The target is Metanogen output domain-containing protein.

Its sequence is: MPDLKNIPDNVRWHYAAQCAAKLPALYEISFRDALGEKFAVLEQDIWMEIAKMVKEIAHTSSFPTGNAKEIAKAVQNATIILFGPEYGGEIMEVSDDGAVILVKRCPFLVHSDTLSSDHERAFSRCMALTLTAVPILNKDYTARFVRAMCTGDKRCEVKIEKKPPVSKKEEKTGVKK

The starting minibinder is: MSRARAILMIKVSFFSKAVENGYGIDLDDPDVIELRELVERLARNPDDLDDATYDRMRELLHRQFMGR

The predicted pose of the binder on its target:
């Protein structure tokens, strides 16, 4: 008897996650001629909202976010939940309070290639999602893209680290005499 | 509009949204202060994006969101 309950949860999750990973490229292809550059700007609002879902997932699932490694794990876990288990990567500690999310497989990029979307404009999705999610999870931390597949690298490397202390130019008083 | 300028404006848009929402931008950072002034000037006169301004904004955005 065909019944939704007879479809395993992991199969249902897989299809939902594939849909979520494919939709951005489909919207781009469908709307880019009509909207031009405005599409990428509007899309940023969407991904900044998805960054709030990353926080919601972390809170609901009790993922800790007190240091760079924990934040990196929270971002990775939430991204897998939302976009599927094919999100291939690992987390590397690079200092006492610094971590890198290493991504070797990206479901967004697979669909972007298939649909011939512009990779550098598509990179704006990950920028809006990841660079927003990290400070939302913990205001003392920031993220940067050391490498990005969308810009031609073999893998993505997102570095998460504590924000520098308030920038001040302490004058180095060189005595000139 | 050239592709390079379009990509710049996408990054400017994200920067402006991040400032507005308080997402990970240090408002006391001299780079951020300069970038905000350039963005406001460009908003008042979009035709003011000459090559020197483009190069400077691209550098500041890169230091903010990419690389080291």
């Amino acid at each position: 008897m065909p019944d939704l309950k007879n479809i395993p949860d992991n199969v249902r999750w897989h299809y939902a996650a594939q849909c979520a990973a494919k939709l951005p490229a489909l919207y781009e292809i469908s709307f880019r001629d009509a909207l031009g550059e405005k599409f990428a700007v509007l899309e940023q609002d969407i991904w900044m909202e998805i960054a709030k879902m990353v926080k919601e997932i972390a809170h609901t699932s009790s993922f800790p976010t007190g240091n760079a490694k924990e934040i990196a794990k929270a971002v990775q876990n939430a991204t897998i939940i939302l976009f599927g288990p094919e999100y291939g990567g690992e987390i590397m500690e690079v200092s006492d309070d610094g971590a890198v999310i290493l991504v070797k497989r990206c479901p967004f990029l697979v669909h972007s290639d298939t649909l011939s979307s512009d990779h550098e404009r598509a990179f704006s999705r990950c920028m809006a999602l990841t660079l927003t999610a990290v400070p939302i999870l913990n205001k003392d931390y920031t993220a940067r893209f050391v490498r990005a597949m969308c810009t031609g690298d073999k893998r993505c490397e997102v570095k998460i680290e504590k924000k520098p202390p308030v920038s001040k130019k302490e004058e180095k008083t060189g005595v000139k005499k | 509009m050239s592709r390079a300028r379009a990509i710049l404006m996408i990054k400017v848009s994200f920067f402006s949204k991040a400032v507005e929402n308080g997402y990970g931008i240090d408002l006391d950072d001299p780079d951020v202060i300069e970038l905000r002034e350039l963005v406001e000037r460009l908003a008042r006169n979009p035709d003011d994006l000459d090559d020197a301004t483009y190069d400077r904004m691209r550098e500041l955005l890169h230091r903010q969101f990419m690389g080291r």

Every structure and outcome that follows is a computed prediction, plausible but untested by experiment.

Our first candidate is A6K+F14L, both in the binder's first helix. A6 rests against the target's E37, while F14 lies among its M48, M127, A128 and L131 and makes a backbone hydrogen bond to its Q44. The thing to know about this pair is that it greatly weakens the predicted interaction here. No reliable bound arrangement emerges, so the starting design remains the incumbent. Perhaps, in this setting, the smaller leucine leaves too much hydrophobic surface uncovered.

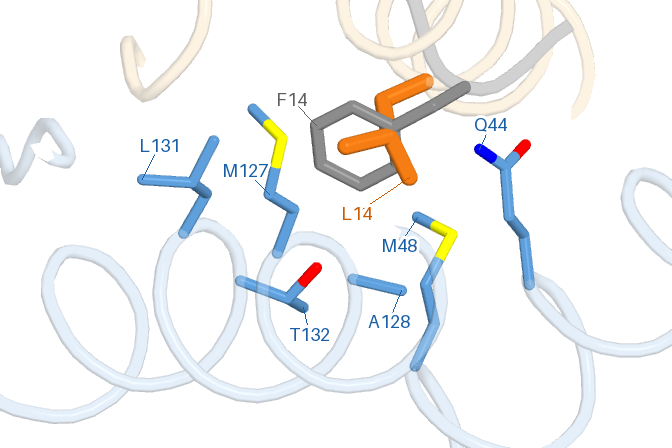
F14L is shown with the old side chain in gray, the new one in orange, and target residues including M48, M127 and L131 in blue. Dashes in these pictures mark polar contacts in a single prediction; the text follows the consensus of the predictions, so the two can differ.

Next comes K11L+K17S, on the same helix. K11 touches the target's M127. K17 lies along target residues Q44, D45 and M48, forming a salt bridge with D45 and a hydrogen bond to the backbone of V41. Introducing K11L+K17S is expected to lower binding sharply, and we keep the incumbent. The binder cannot be placed with confidence, plausibly because serine has neither the reach nor the charge of K17.

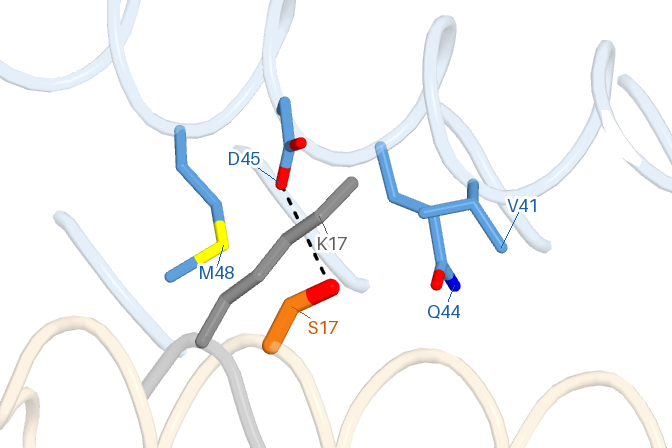
K17S is shown with target residues V41, Q44, D45 and M48.

Now consider I10M+F65Y. In helix 1, I10 touches the target's A40 and R121, with a backbone hydrogen bond to its Q44. In helix 3, F65 touches the target's L131 and pairs backbone to backbone with its F145. With I10M+F65Y in place, the modelled binder appears to match the incumbent, which stays. Methionine keeps the isoleucine's contacts and tyrosine adds the target's M127, but packing against its V41 and D45 is lost elsewhere, possibly cancelling any gain.

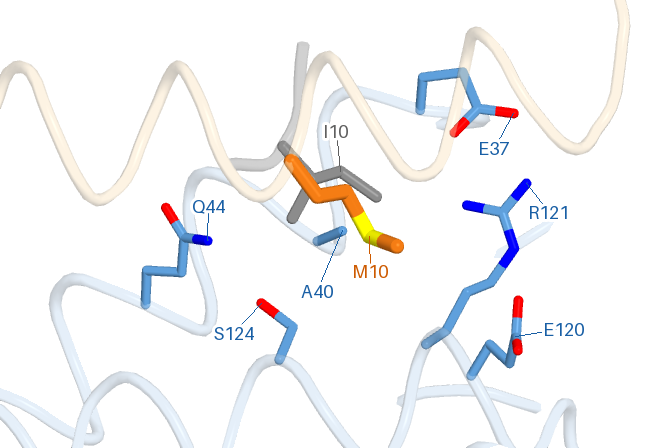
I10M appears with target residues including A40, Q44 and R121.

K17G+Y23W changes the lysine that pairs with the target's D45, along with a loop tyrosine resting on its M48, T132 and I136. Relative to the incumbent, this candidate is predicted to bind far worse, and it is dropped. There is no trustworthy complex to inspect, but glycine cannot form the salt bridge and may also loosen the helix.

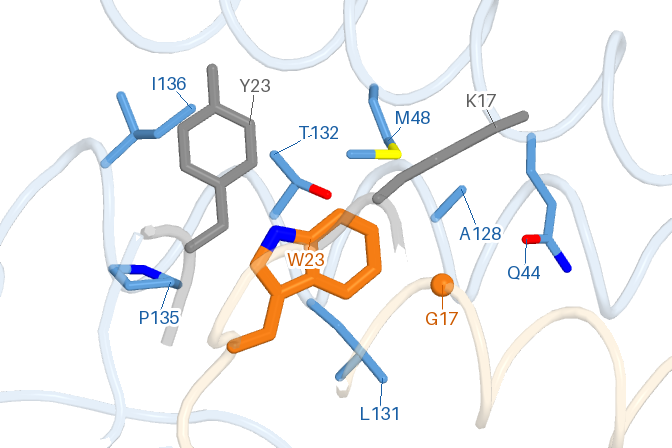
K17G+Y23W is drawn with target residues including Q44, M48, T132 and I136.

A6N+I7K alters helix 1 neighbours that touch the target's E37 and E120, respectively. With both in place, the binder performs about like the incumbent in the prediction, and neither is kept. N6 still meets E37, and K7 adds a salt bridge to E120. Such a pairing may earn little if water already satisfies both charges.

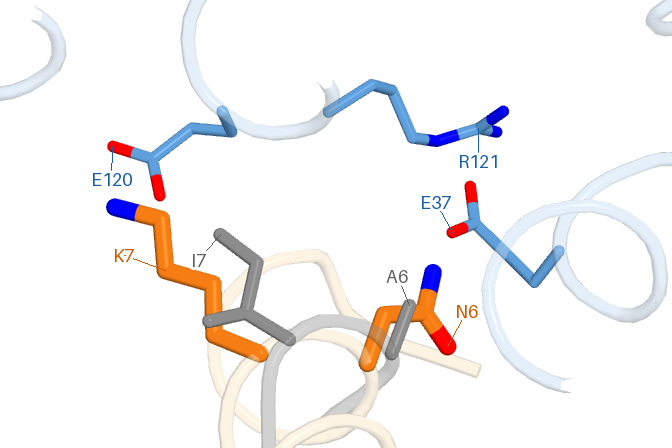
A6N+I7K is shown with the target's E37, E120 and R121.

In S13R+Y23W, the loop substitution returns with a different partner. The binder's S13 touches the target's V41 and hydrogen-bonds to its Q44. With this pair in place, the target is predicted to be engaged about as well as by the incumbent, which we retain. R13 gains a salt bridge to the target's D45 and W23 reaches its P135, while the binder's F14 and K17 each lose a hydrogen bond. Since tryptophan is tolerated here, K17G looks the likelier cause of the K17G+Y23W result.

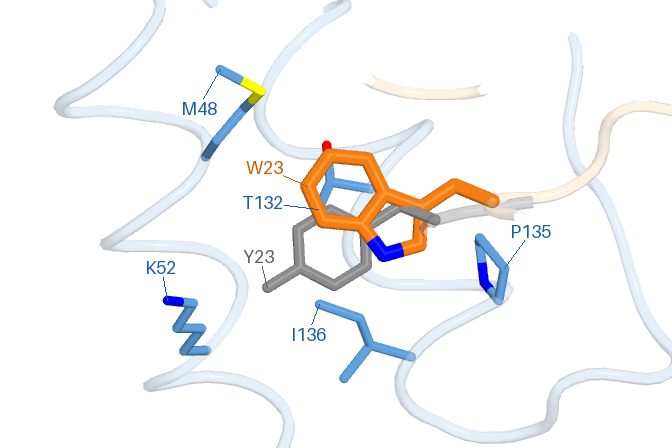
Y23W appears with target residues M48, K52, T132, P135 and I136.

G24S+P30V involves a loop glycine that grazes the target's P135 and T142, and a helix 2 proline with no lasting target contact. The thing to know about this pair is that it weakens the computed interaction, so it is set aside. S24 gains a hydrogen bond to the target's T142, so the contacts don't explain the loss. Replacing glycine or proline may disturb the binder's backbone shape.

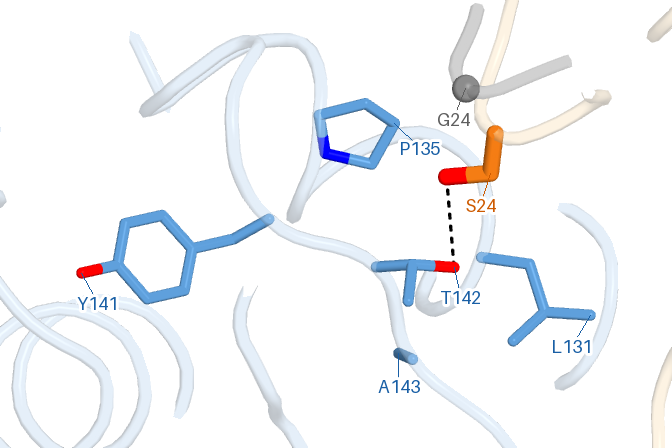
G24S is drawn with target residues including P135 and T142.

S13D+F14L changes adjacent binder residues that both hydrogen-bond to the target's Q44, with F14 also covering the hydrophobic patch around its M127. Introducing the pair is predicted to lower binding severely, and the incumbent stands. No dependable complex results. Aspartate near the target's D45 could be repelled, compounding any packing lost with the ring.

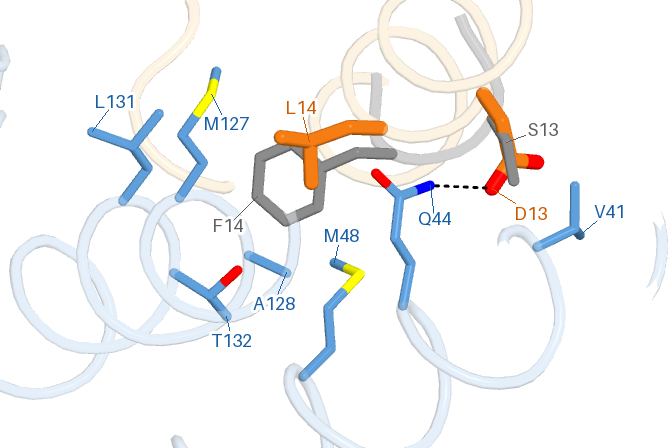
S13D+F14L is shown with target residues including V41, Q44 and M127.

M9R+A18L also falls in helix 1. M9 has no consistent target contact, and A18 only brushes the target's M48. With M9R+A18L in place, the modelled binder appears to outbind the incumbent, and both substitutions are carried forward. The new contacts are faint: R9 skims the target's E37, and L18 its M48 and T132. Charge attraction and better hydrophobic filling are both plausible, and we cannot separate them.

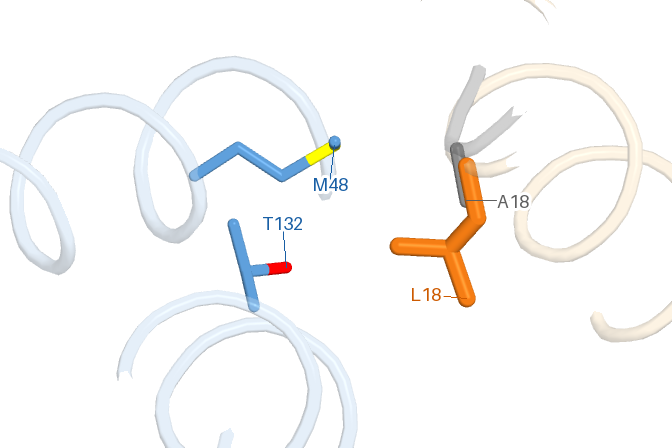
A18L appears with the target's M48 and T132.

On this new incumbent comes I10Y+I33L. I10 touches the target's A40 and has a backbone hydrogen bond to its Q44, while I33, in helix 2, makes no regular contact. Relative to the incumbent, the pair is expected to bind about the same, and it is not adopted. Y10 spreads onto the target's Q44, S124 and M127 and hydrogen-bonds to the S124 backbone. Why these additions bring no clear benefit is not apparent.

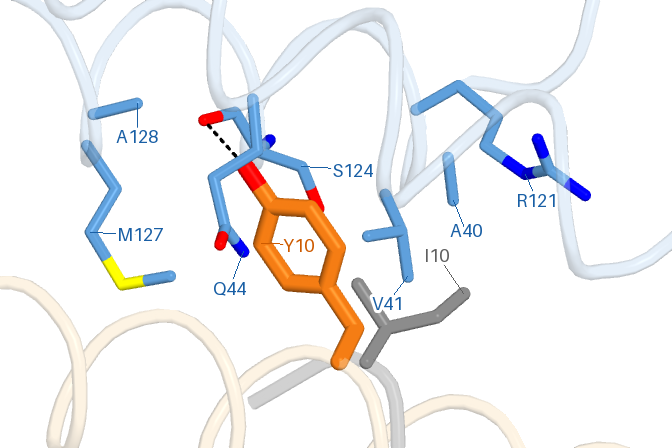
I10Y is drawn with target residues including A40, Q44, S124 and M127.

I10V+K17W shortens the side chain facing the target's A40 and replaces the lysine that bridges to its D45. With these in place, the binder falls far short of the incumbent in predicted binding, and both are discarded. Its placement is uncertain. Loss of the lysine is the stronger suspect, since position 10 has accepted other side chains and tryptophan offers D45 no charge.

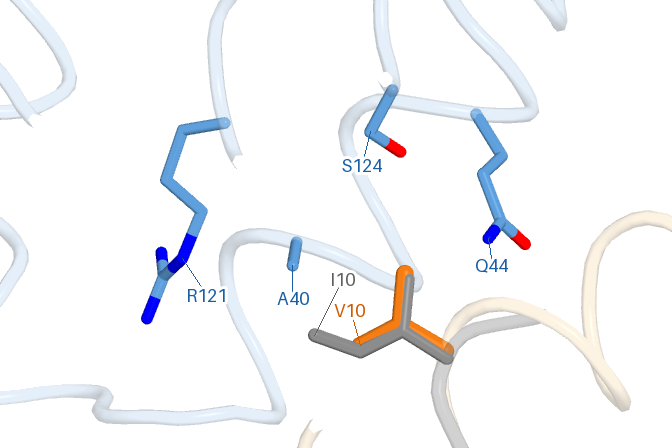
I10V is overlaid on the incumbent's pose, with target residues A40, Q44, R121 and S124.

G24N+F65E changes the loop glycine near the target's P135 and T142, and the phenylalanine that now rests on its M127 and L131. With this pair in place, the target is predicted to be engaged far worse than by the incumbent, which stays. No convincing binding mode is found. Burying a carboxylate against hydrophobic residues is probably costly, and losing the glycine may contribute.

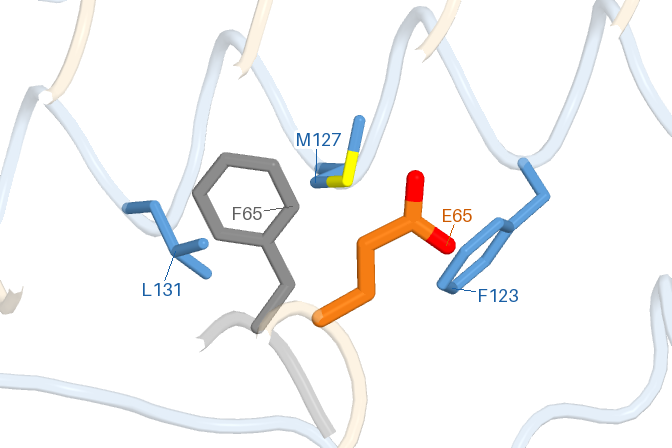
F65E is shown with the target's F123, M127 and L131.

K17E+Y23H reverses the charge facing the target's D45 and alters the ring on its M48, T132 and I136. The thing to know about this candidate is that it drastically weakens the modelled interaction, so it goes no further. Its contacts cannot be read reliably. Glutamate would be expected to repel D45, and histidine offers less hydrophobic surface than tyrosine.

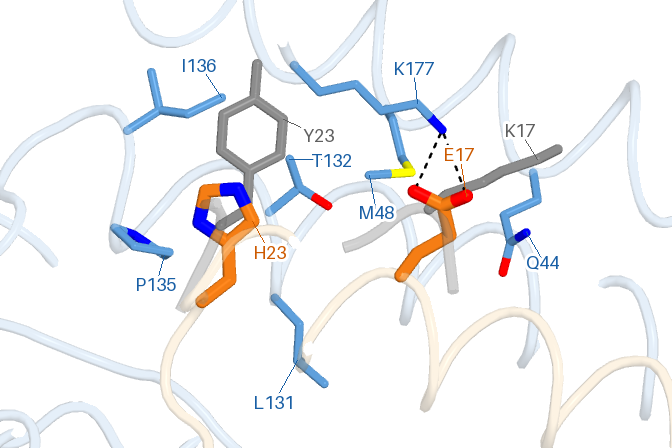
K17E+Y23H appears with target residues including Q44, M48, T132 and I136.

I10T+T53I revisits the isoleucine on the target's A40, together with a helix 3 threonine that has no stable target contact. Introducing the pair is predicted to leave binding essentially intact, and the incumbent is unchanged. T10 trades that packing for a hydrogen bond to the target's E37. Its backbone bond to the target's Q44 persists, as with methionine and tyrosine, which may explain this position's tolerance.

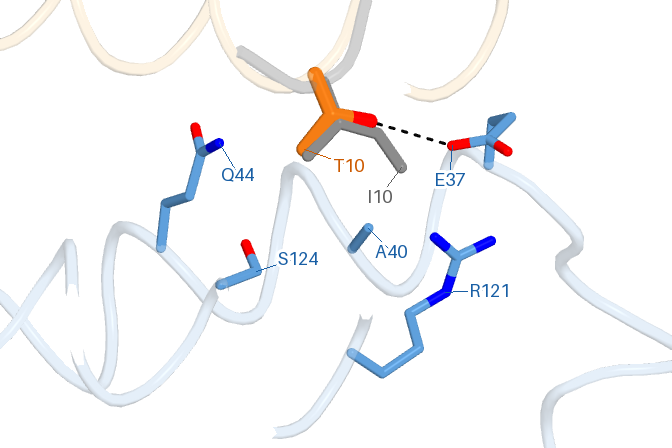
I10T is drawn with target residues including E37, A40 and Q44.

A6Q+L18F enlarges the alanine on the target's E37 and the leucine lightly touching its M48 and T132. With both in place, the modelled binder appears to underperform the incumbent, so neither is kept. F18 settles against the target's L131 and T132, but Q6 only skims its E37 and R121. The binder's K17 also loses packing on the target's Q44, and its R68 loses a backbone hydrogen bond to the target's K159. The added bulk may shift the binder.

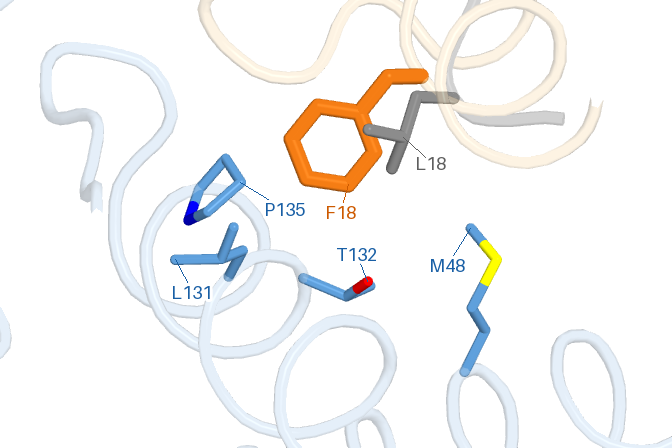
L18F is shown with target residues M48, L131, T132 and P135.

D28I+F65I replaces a loop aspartate that just reaches the target's S167, and the ring on its M127 and L131. Relative to the incumbent, this candidate is computed to bind far worse, and it is dropped. I28 makes no sustained contact, while I65 keeps the ring's partners and adds the target's F123. The binder's M66 loses F123, however, and its R68 loses the bond to the target's K159. These modest shifts hardly explain so large a fall.

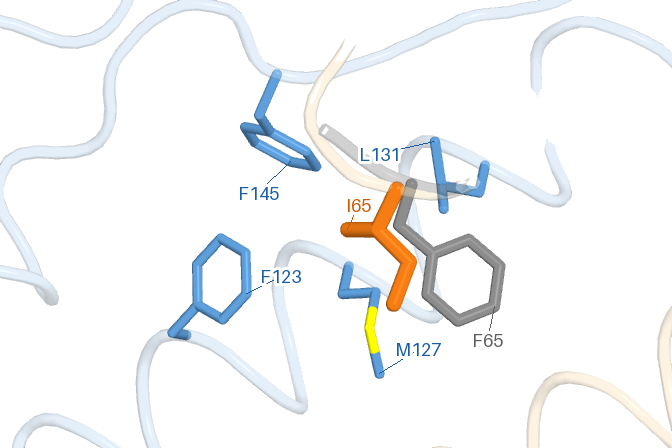
F65I appears with target residues F123, M127, L131 and F145.

Now take A6K+F14L again, on the incumbent carrying M9R+A18L. As before, A6 touches the target's E37, and F14 its M48, M127, A128 and L131. With the pair in place, the binder is predicted to outperform the incumbent, and it takes over. K6 only grazes E37, and L14 keeps M127 and A128 while giving up M48 and L131. Meanwhile the binder's L18 settles onto L131 and its K11 onto M127. A reasonable inference is that L18 covers surface the ring vacates, which the original alanine could not reach.

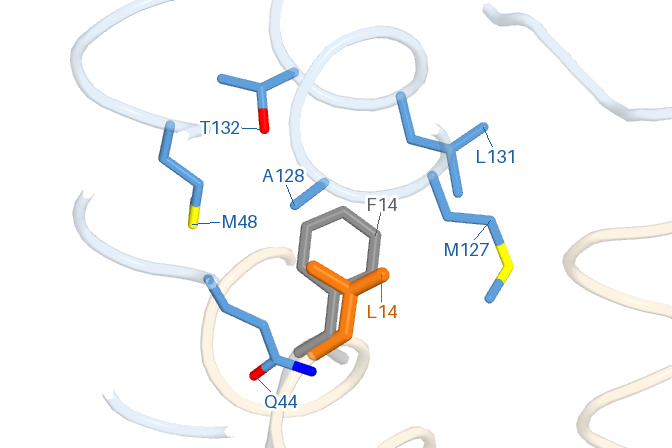
F14L is drawn with target residues including M48, M127, A128 and L131.

The best design overall is therefore A6K+M9R+F14L+A18L, predicted to bind far better than the start. Its sequence is: MSRARKILRIKVSLFSKLVENGYGIDLDDPDVIELRELVERLARNPDDLDDATYDRMRELLHRQFMGR

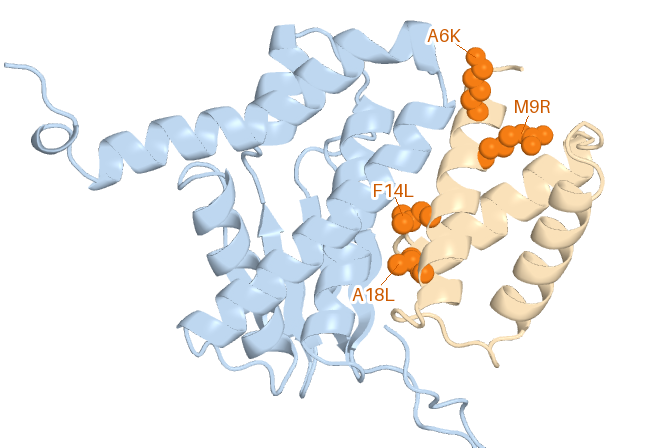
The whole final complex has the target in pale blue, the binder in pale orange, and side chains that differ from the start as orange spheres.

So what does this target want from a binder? The predictions favor a helix that presents lysine at position 17 to the target's D45, and hydrophobic side chains at 14 and 18 to its M127, A128 and L131. Those two are best chosen together, since leucine at 14 is favored only in the design that also carries L18 and R9. Positive residues at binder positions 6 and 9 seem to suit the target's E37, though neither is tested alone. Nearby, the binder's R3 pairs with the target's D118, while binder position 10 accepts varied side chains.

Beyond that helix, the predictions favor a large aromatic at binder position 23, over the target's M48, T132 and I136, and an aromatic at 65, over its M127 and L131. The binder's M66 covers the target's F123 and F145, and the backbones of binder residues 65 and 67 hydrogen-bond to F145.

They disfavor replacing the binder's K17 or G24, and placing acidic residues at its positions 13, 17 or 65, although each warning rests on paired substitutions. Extra contacts alone are a poor guide, because a new salt bridge or hydrogen bond often leaves predicted binding no better.